Mutations in an antibody Fv modeled against an XRE-family regulator

The target was an XRE-family transcriptional regulator from Oceanospirillales, possibly a single domain of it. The site comprised a helix near the N-terminus, the following loop and parts of neighboring segments.

Target sequence: MDSLSKRFGRRVKEVRCSLNITQEQLADMADIDRGHMGHIERGTKCPSLNKVEQIAKALNVQEHMLMRD

Starting Fv: VH: QVQLPESGPRLVKPSETLSLTCSVSGESVSNSDYQWTWIRQHPGKGLEWIGNILSSGITYYSPSLKTRLTISIDTSKNQFYLRLNSATAADTAVYYCARDRLMSDDPDNPHNGMDVWGQGTTVTVSS VL: DIVMTQSPLSLPVTPGEPASISCRSSQSVLSSNGRNFLDWYLQKPGQSPQLLIYLASNRFSGVPDRFSGSGSGTYFTLKISRVEAEDVGVYYCMQNLLLPYTFGQGTKVEIK

The two are predicted to dock like this:
Amino acid sequence: MDSLSKRFGRRVKEVRCSLNITQEQLADMADIDRGHMGHIERGTKCPSLNKVEQIAKALNVQEHMLMRD
Amino acid sequence: QVQLPESGPRLVKPSETLSLTCSVSGESVSNSDYQWTWIRQHPGKGLEWIGNILSSGITYYSPSLKTRLTISIDTSKNQFYLRLNSATAADTAVYYCARDRLMSDDPDNPHNGMDVWGQGTTVTVSS
Amino acid sequence: DIVMTQSPLSLPVTPGEPASISCRSSQSVLSSNGRNFLDWYLQKPGQSPQLLIYLASNRFSGVPDRFSGSGSGTYFTLKISRVEAEDVGVYYCMQNLLLPYTFGQGTKVEIK
């Protein structure tokens, strides 16, 4: 069972790749440091609730869909 | 080998719901490298994208079908589904499911595209 | 929607000769990461479509090297250096940069 941080990072990557958005592009769209975005996707850092909201808005999905197992 | 057979009723009456199943074998629908796709082909015509689904249940639909369309996924059965409400004769087509490779982050090893297709199932909408 | 336009729509060929199919998009399919989100598919008679070329120029696994793809932005070409009888069917270009994904009308390649 993956941690919530790893699950979130995996779902973020899946959605952006389905939209053909690079990790760099998503970082820019969500106004998140590019290095920090990499840590979020790998699940090595836990994003704040504000960062979760920024990413979900950039991807045009609801936050809870990015946390599903 | 990965296989994606489509199944469902071959004849649908107008106004009823067109329902199809794609049964995936040789690959998990939960694999994060892929999304799952429905495509159709009208008689004597070209290919039309219907929609995609991720294992999470996130969907993207063709705008022309969106109001009547539901795509869903059941990871425990390793299947994904197409429902098209209020069928008309214009929905008569061969329906395909496909495995679609998500964009690679690796610039030196890029991949993309629908690399495995089902055999197709013909659905006729007629009274 | 991005409109994909193929030419020609019908292409009679003699085995052993080259063939060329073009595909134009109504707007660029070149992403900011430098990739052209343009695939080529072949649908042989009575079969499902199969992937030939992805990202404009990459041959899919098992596709013979007589097939090549080129182009960028809004204009793309699929070439068959020496057509074989098994190459007959309908060829489709498809863009998958932006939703909805859209296909060209198809090019029917047949032996004359």

Residues were numbered sequentially along each chain. All structures and mutational effects were inferred from computational models rather than measured.

Initially, heavy-chain Leu54, Leu102 and Met103 lay along the target from Glu14 to Thr22, and heavy-chain Asp105 paired with target Lys13 and Arg16. The light chain met target Asn20, Thr22 and Gln25. This design served as the current lead until a mutant surpassed it.

Heavy-chain L54F, in CDR-H2, left the Fv a far weaker predicted binder. Leu54 had rested against target Glu14, Val15 and Ser18, whereas the mutant could not be placed reliably. The rigid aromatic ring may have fitted this helical surface poorly.

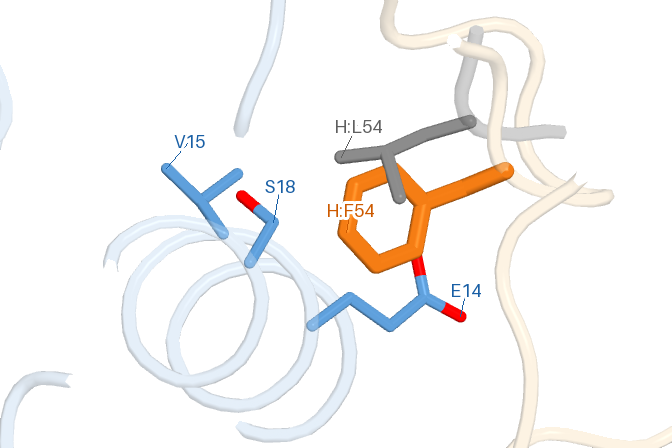
Heavy-chain L54F with target Glu14, Val15 and Ser18, showing the old side chain in gray, the new in orange and target residues in blue. Throughout, dashed lines are the polar contacts of just the one model drawn; only those that persist from model to model count as bonds in the text.

The models suggested that heavy-chain L54N greatly loosened binding, again leaving the orientation uncertain. Asparagine is close to leucine in size but polar, so nonpolar contact with target Val15 probably mattered too.

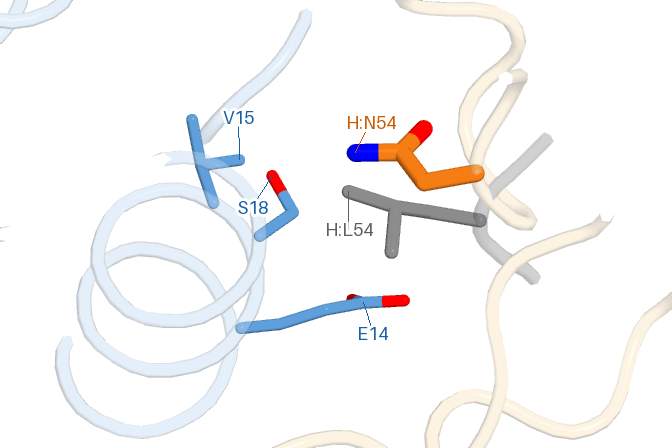
Heavy-chain L54N with target Glu14, Val15 and Ser18.

Predicted engagement by the heavy-chain L54R mutant waned sharply. No dependable complex emerged, although arginine could in principle pair with target Glu14. A long, charged side chain apparently could not replace leucine's compact packing.

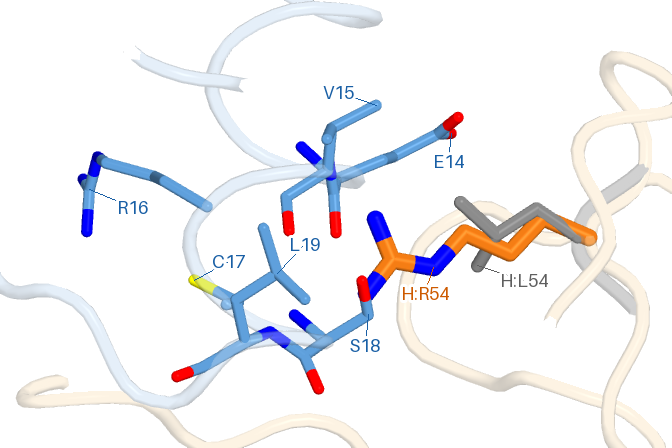
Heavy-chain L54R, overlaid on the earlier design's pose, with target residues Glu14 through Leu19.

Heavy-chain Y60V, also in CDR-H2, was expected to strengthen the complex and became the current lead. Valine retained tyrosine's contact with target Leu19, so the ring was dispensable there. Heavy-chain Ser32 lost target Glu14 and Leu54 lost target Ser18, changes that did not explain the gain.

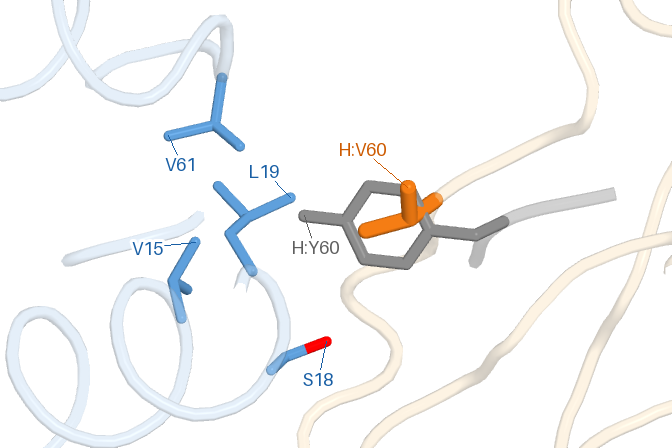
Heavy-chain Y60V with target Val15, Ser18, Leu19 and Val61.

Adding heavy-chain S56M made the Fv bind about the same in the model, and the mutation was not retained. Serine had contacted target Arg11, while methionine also reached Glu14 and formed a backbone hydrogen bond to Arg68. Heavy-chain Gln35, however, lost its hydrogen bond to target Ser18, possibly offsetting these additions.

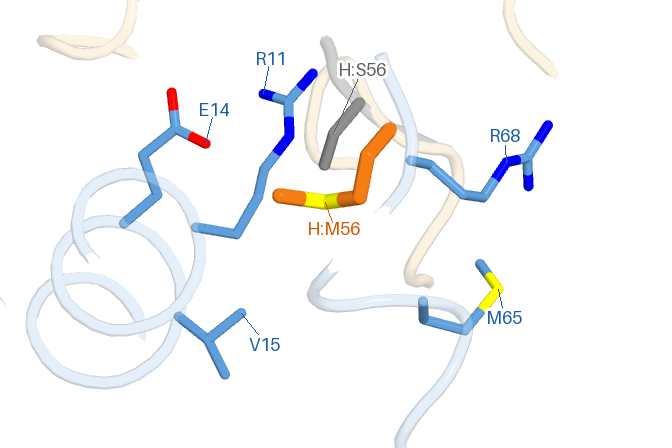
Heavy-chain S56M with target Arg11, Glu14, Val15, Met65 and Arg68.

Next to the current lead, the light-chain L97T mutant was predicted to bind about equally well. Both side chains at this CDR-L3 position only grazed target Leu19, which probably made the change in size and polarity unimportant. Leu97 was kept.

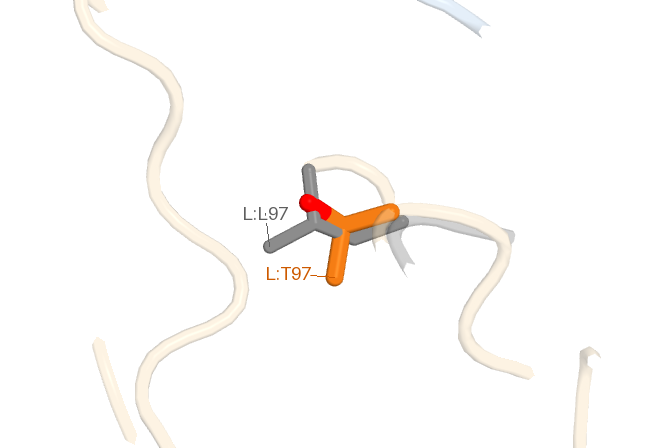
Light-chain L97T, with no target residue near enough to be drawn.

Light-chain F37L, in CDR-L1, left a weaker predicted binder. Leucine still lay against target Asn20, but light-chain Ser32 lost its hydrogen bond to target Gln25. The broad phenyl ring may have supported Asn20 better and helped position the loop.

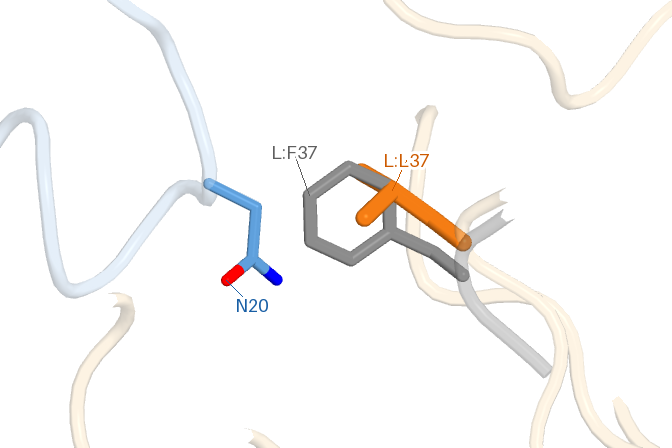
Light-chain F37L with target Asn20.

The modeled complex suggested that heavy-chain S56M and V60Y together tightened binding, and this mutant became the current lead. Met56 again reached target Arg11, Glu14 and Arg68, the restored Tyr60 rested on target Leu19, and heavy-chain Ser32 gained target Arg10 and Glu14. Gln35 again lost target Ser18, so that loss alone could not explain the earlier neutral result. Because methionine had added little beside Val60, its value seemed to depend on the residue at position 60.

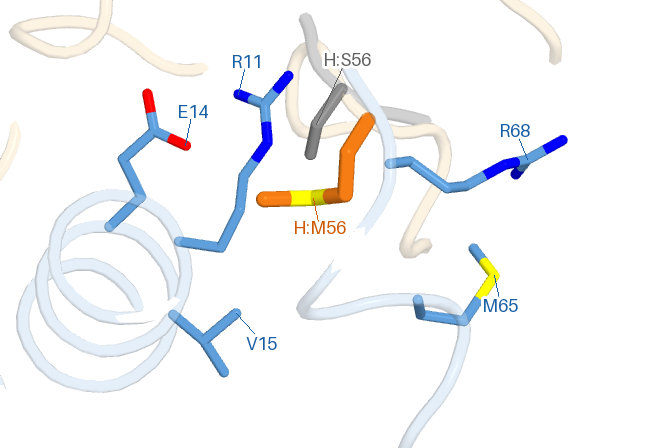
Heavy-chain S56M with target Arg11, Glu14, Val15, Met65 and Arg68.

Computed engagement by the heavy-chain S55D mutant declined. Serine's hydrogen bond to target Arg11 became a salt bridge, but the new carboxylate also sat near target Glu14. Repulsion from that glutamate plausibly outweighed the attraction.

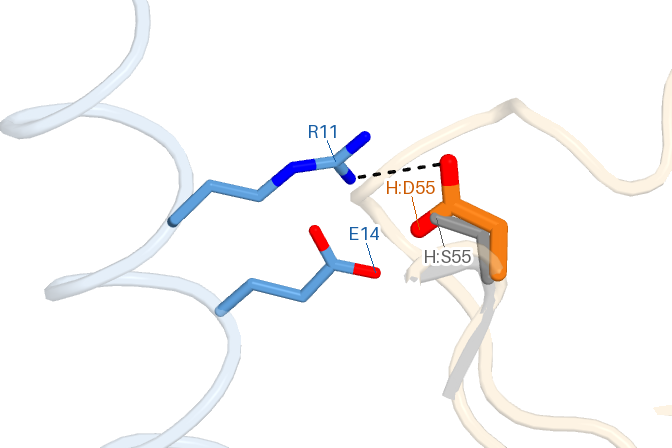
Heavy-chain S55D with target Arg11 and Glu14.

Light-chain L99Q, in CDR-L3, was expected to stabilize the complex and was carried into the current lead. Leucine had skimmed target Leu19, and glutamine only brushed Ser18 and Leu19, so the benefit was probably indirect. In the heavy chain, Gln35 regained its hydrogen bond to target Ser18, Leu54 regained Glu14, and Ser55 formed a backbone hydrogen bond with Glu14. Hydrogen bonds to target Arg11 and Arg68 were lost.

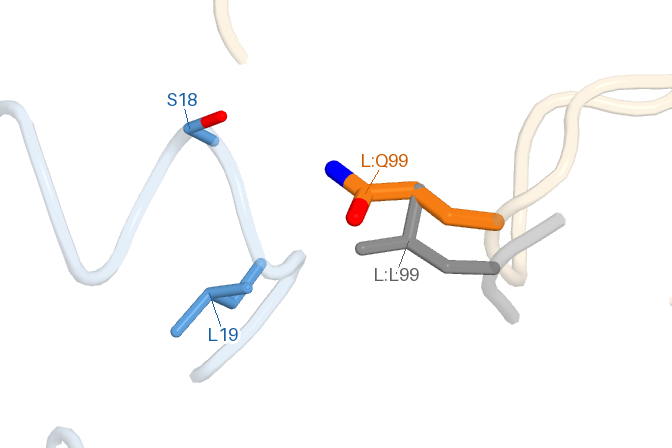
Light-chain L99Q with target Ser18 and Leu19.

Heavy-chain I58L with D105K made the Fv bind much worse in the model. Residue 58 kept target Val61 but exchanged Met65 for Val15. In CDR-H3, Lys105 merely touched target Lys13, forfeiting aspartate's salt bridges to Lys13 and Arg16. The Fv shifted, and heavy-chain Met103 lost target Cys17 and Asn20. Charge reversal beside basic residues was a likely cause, but neither mutation was tested alone.

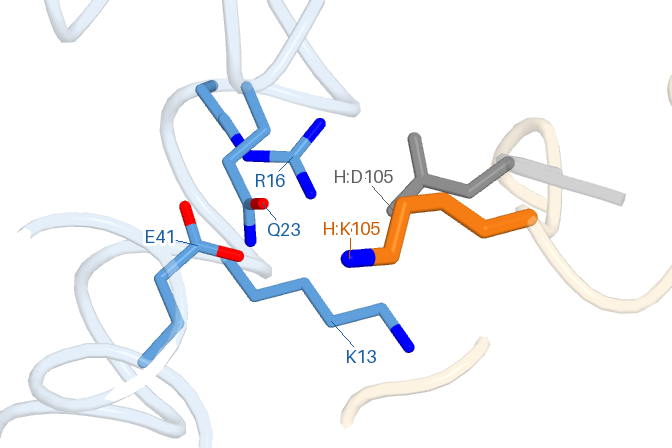
Heavy-chain D105K with target Lys13, Arg16, Gln23 and Glu41.

Relative to the current lead, the heavy-chain L54Y mutant was predicted to bind far worse. Leucine's packing on target Glu14, Val15 and Ser18 gave way to an uncertain placement. With aromatic, polar and charged replacements all disfavored, the position appeared to need a medium-sized aliphatic residue.

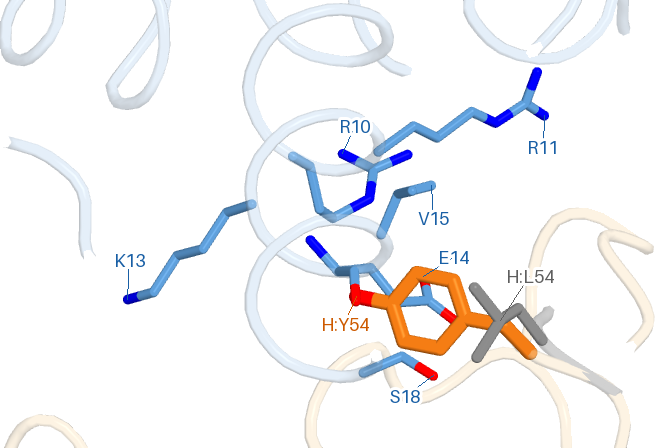
Heavy-chain L54Y, overlaid on the earlier design's pose, with target residues including Glu14, Val15 and Ser18.

Light-chain S32N, in CDR-L1, left the Fv an approximately equal predicted binder and was not adopted. Serine's hydrogen bond to target Gln25 gave way to a glancing contact. That bond therefore seemed minor, and its loss was unlikely to account for the F37L result by itself.

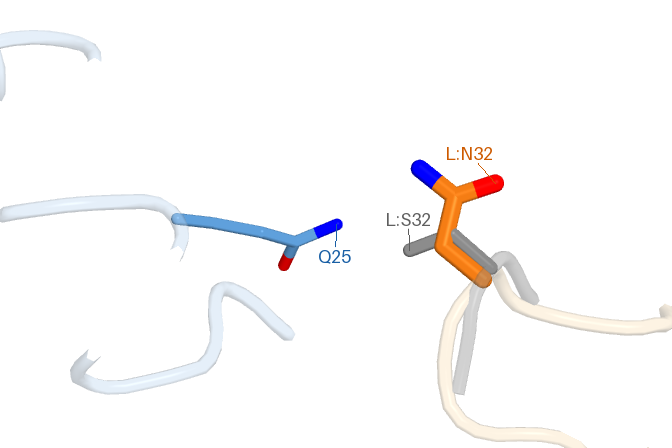
Light-chain S32N with target Gln25.

The model suggested that the heavy-chain reversion M56S loosened binding markedly. Methionine had covered target Arg11, Glu14 and Val15, whereas serine packed only against Arg11. A recovered backbone hydrogen bond to target Arg68 apparently could not replace the nonpolar coverage in this background.

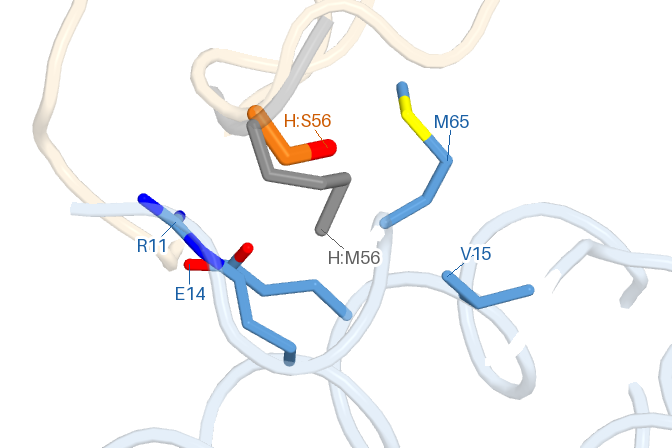
Heavy-chain M56S with target Arg11, Glu14, Val15 and Met65.

Predicted engagement by the heavy-chain D105E mutant persisted essentially unchanged, and Asp105 was kept. Glutamate maintained the salt bridge to target Arg16, gave up Lys13, avoided the like-charged Glu41 and hydrogen-bonded to the backbone of Gln23. Either acid thus seemed to suit this basic patch.

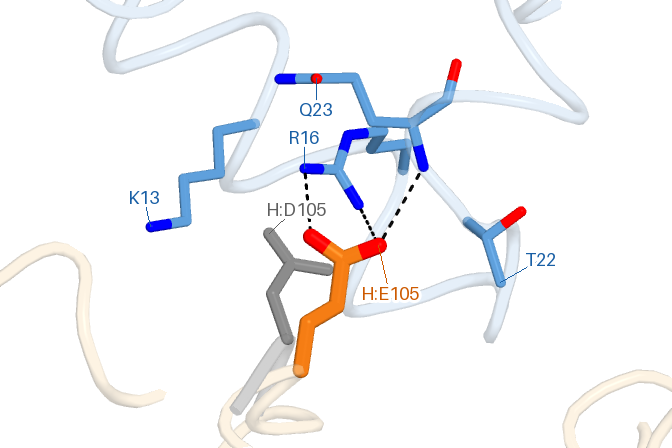
Heavy-chain D105E with target Lys13, Arg16, Thr22 and Gln23.

Heavy-chain M56S combined with H111N was expected to weaken the complex substantially. Ser56 again lacked contact with target Glu14 and Val15, and heavy-chain Ser55 and Leu102 lost contacts with Glu14. Neither histidine nor asparagine at 111, in CDR-H3, steadily touched the target. M56S alone had produced a large predicted loss and probably sufficed here.

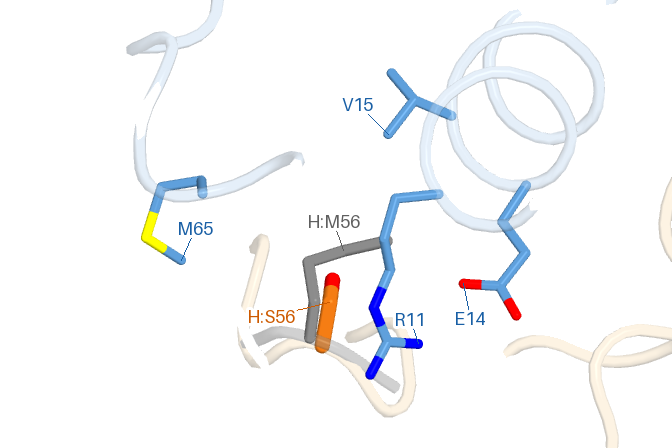
Heavy-chain M56S with target Arg11, Glu14, Val15 and Met65.

The best design overall carried heavy-chain S56M and light-chain L99Q, with heavy-chain Tyr60 restored. Its interface was modeled with confidence, and it was predicted to bind far better than the starting Fv.

Final Fv: VH: QVQLPESGPRLVKPSETLSLTCSVSGESVSNSDYQWTWIRQHPGKGLEWIGNILSMGITYYSPSLKTRLTISIDTSKNQFYLRLNSATAADTAVYYCARDRLMSDDPDNPHNGMDVWGQGTTVTVSS VL: DIVMTQSPLSLPVTPGEPASISCRSSQSVLSSNGRNFLDWYLQKPGQSPQLLIYLASNRFSGVPDRFSGSGSGTYFTLKISRVEAEDVGVYYCMQNLLQPYTFGQGTKVEIK

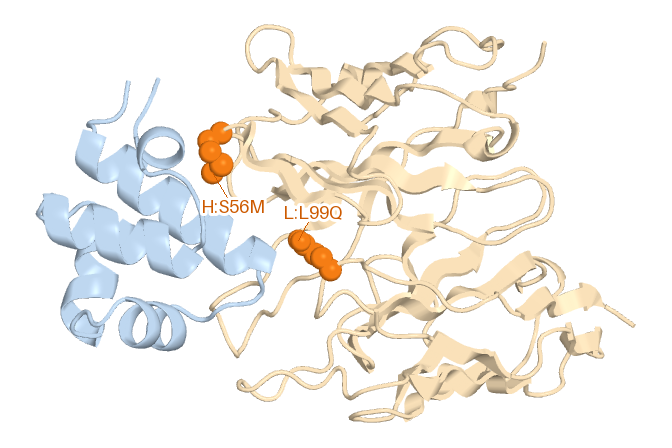
The final complex, with the target in pale blue, the Fv in pale orange and side chains differing from the start as orange spheres.

Overall, the predictions favored nonpolar coverage of the target helix, with heavy-chain Leu54 against Glu14, Val15 and Ser18 and, when Tyr60 was present, Met56 across Arg11, Glu14 and Val15. They also favored serine at heavy-chain 55, phenylalanine at light-chain 37 against target Asn20, glutamine at light-chain 99 and, less conclusively, an acid at heavy-chain 105 facing target Arg16. Heavy-chain Leu102 and Met103 packed around target Cys17 but were never varied, while light-chain 32 and 97 tolerated the polar substitutions tried. The changes to avoid, according to the models, were aromatic, polar or charged residues at heavy-chain 54, aspartate at 55 beside target Glu14, a return to serine at 56, leucine at light-chain 37, and probably a positive charge facing target Lys13 and Arg16.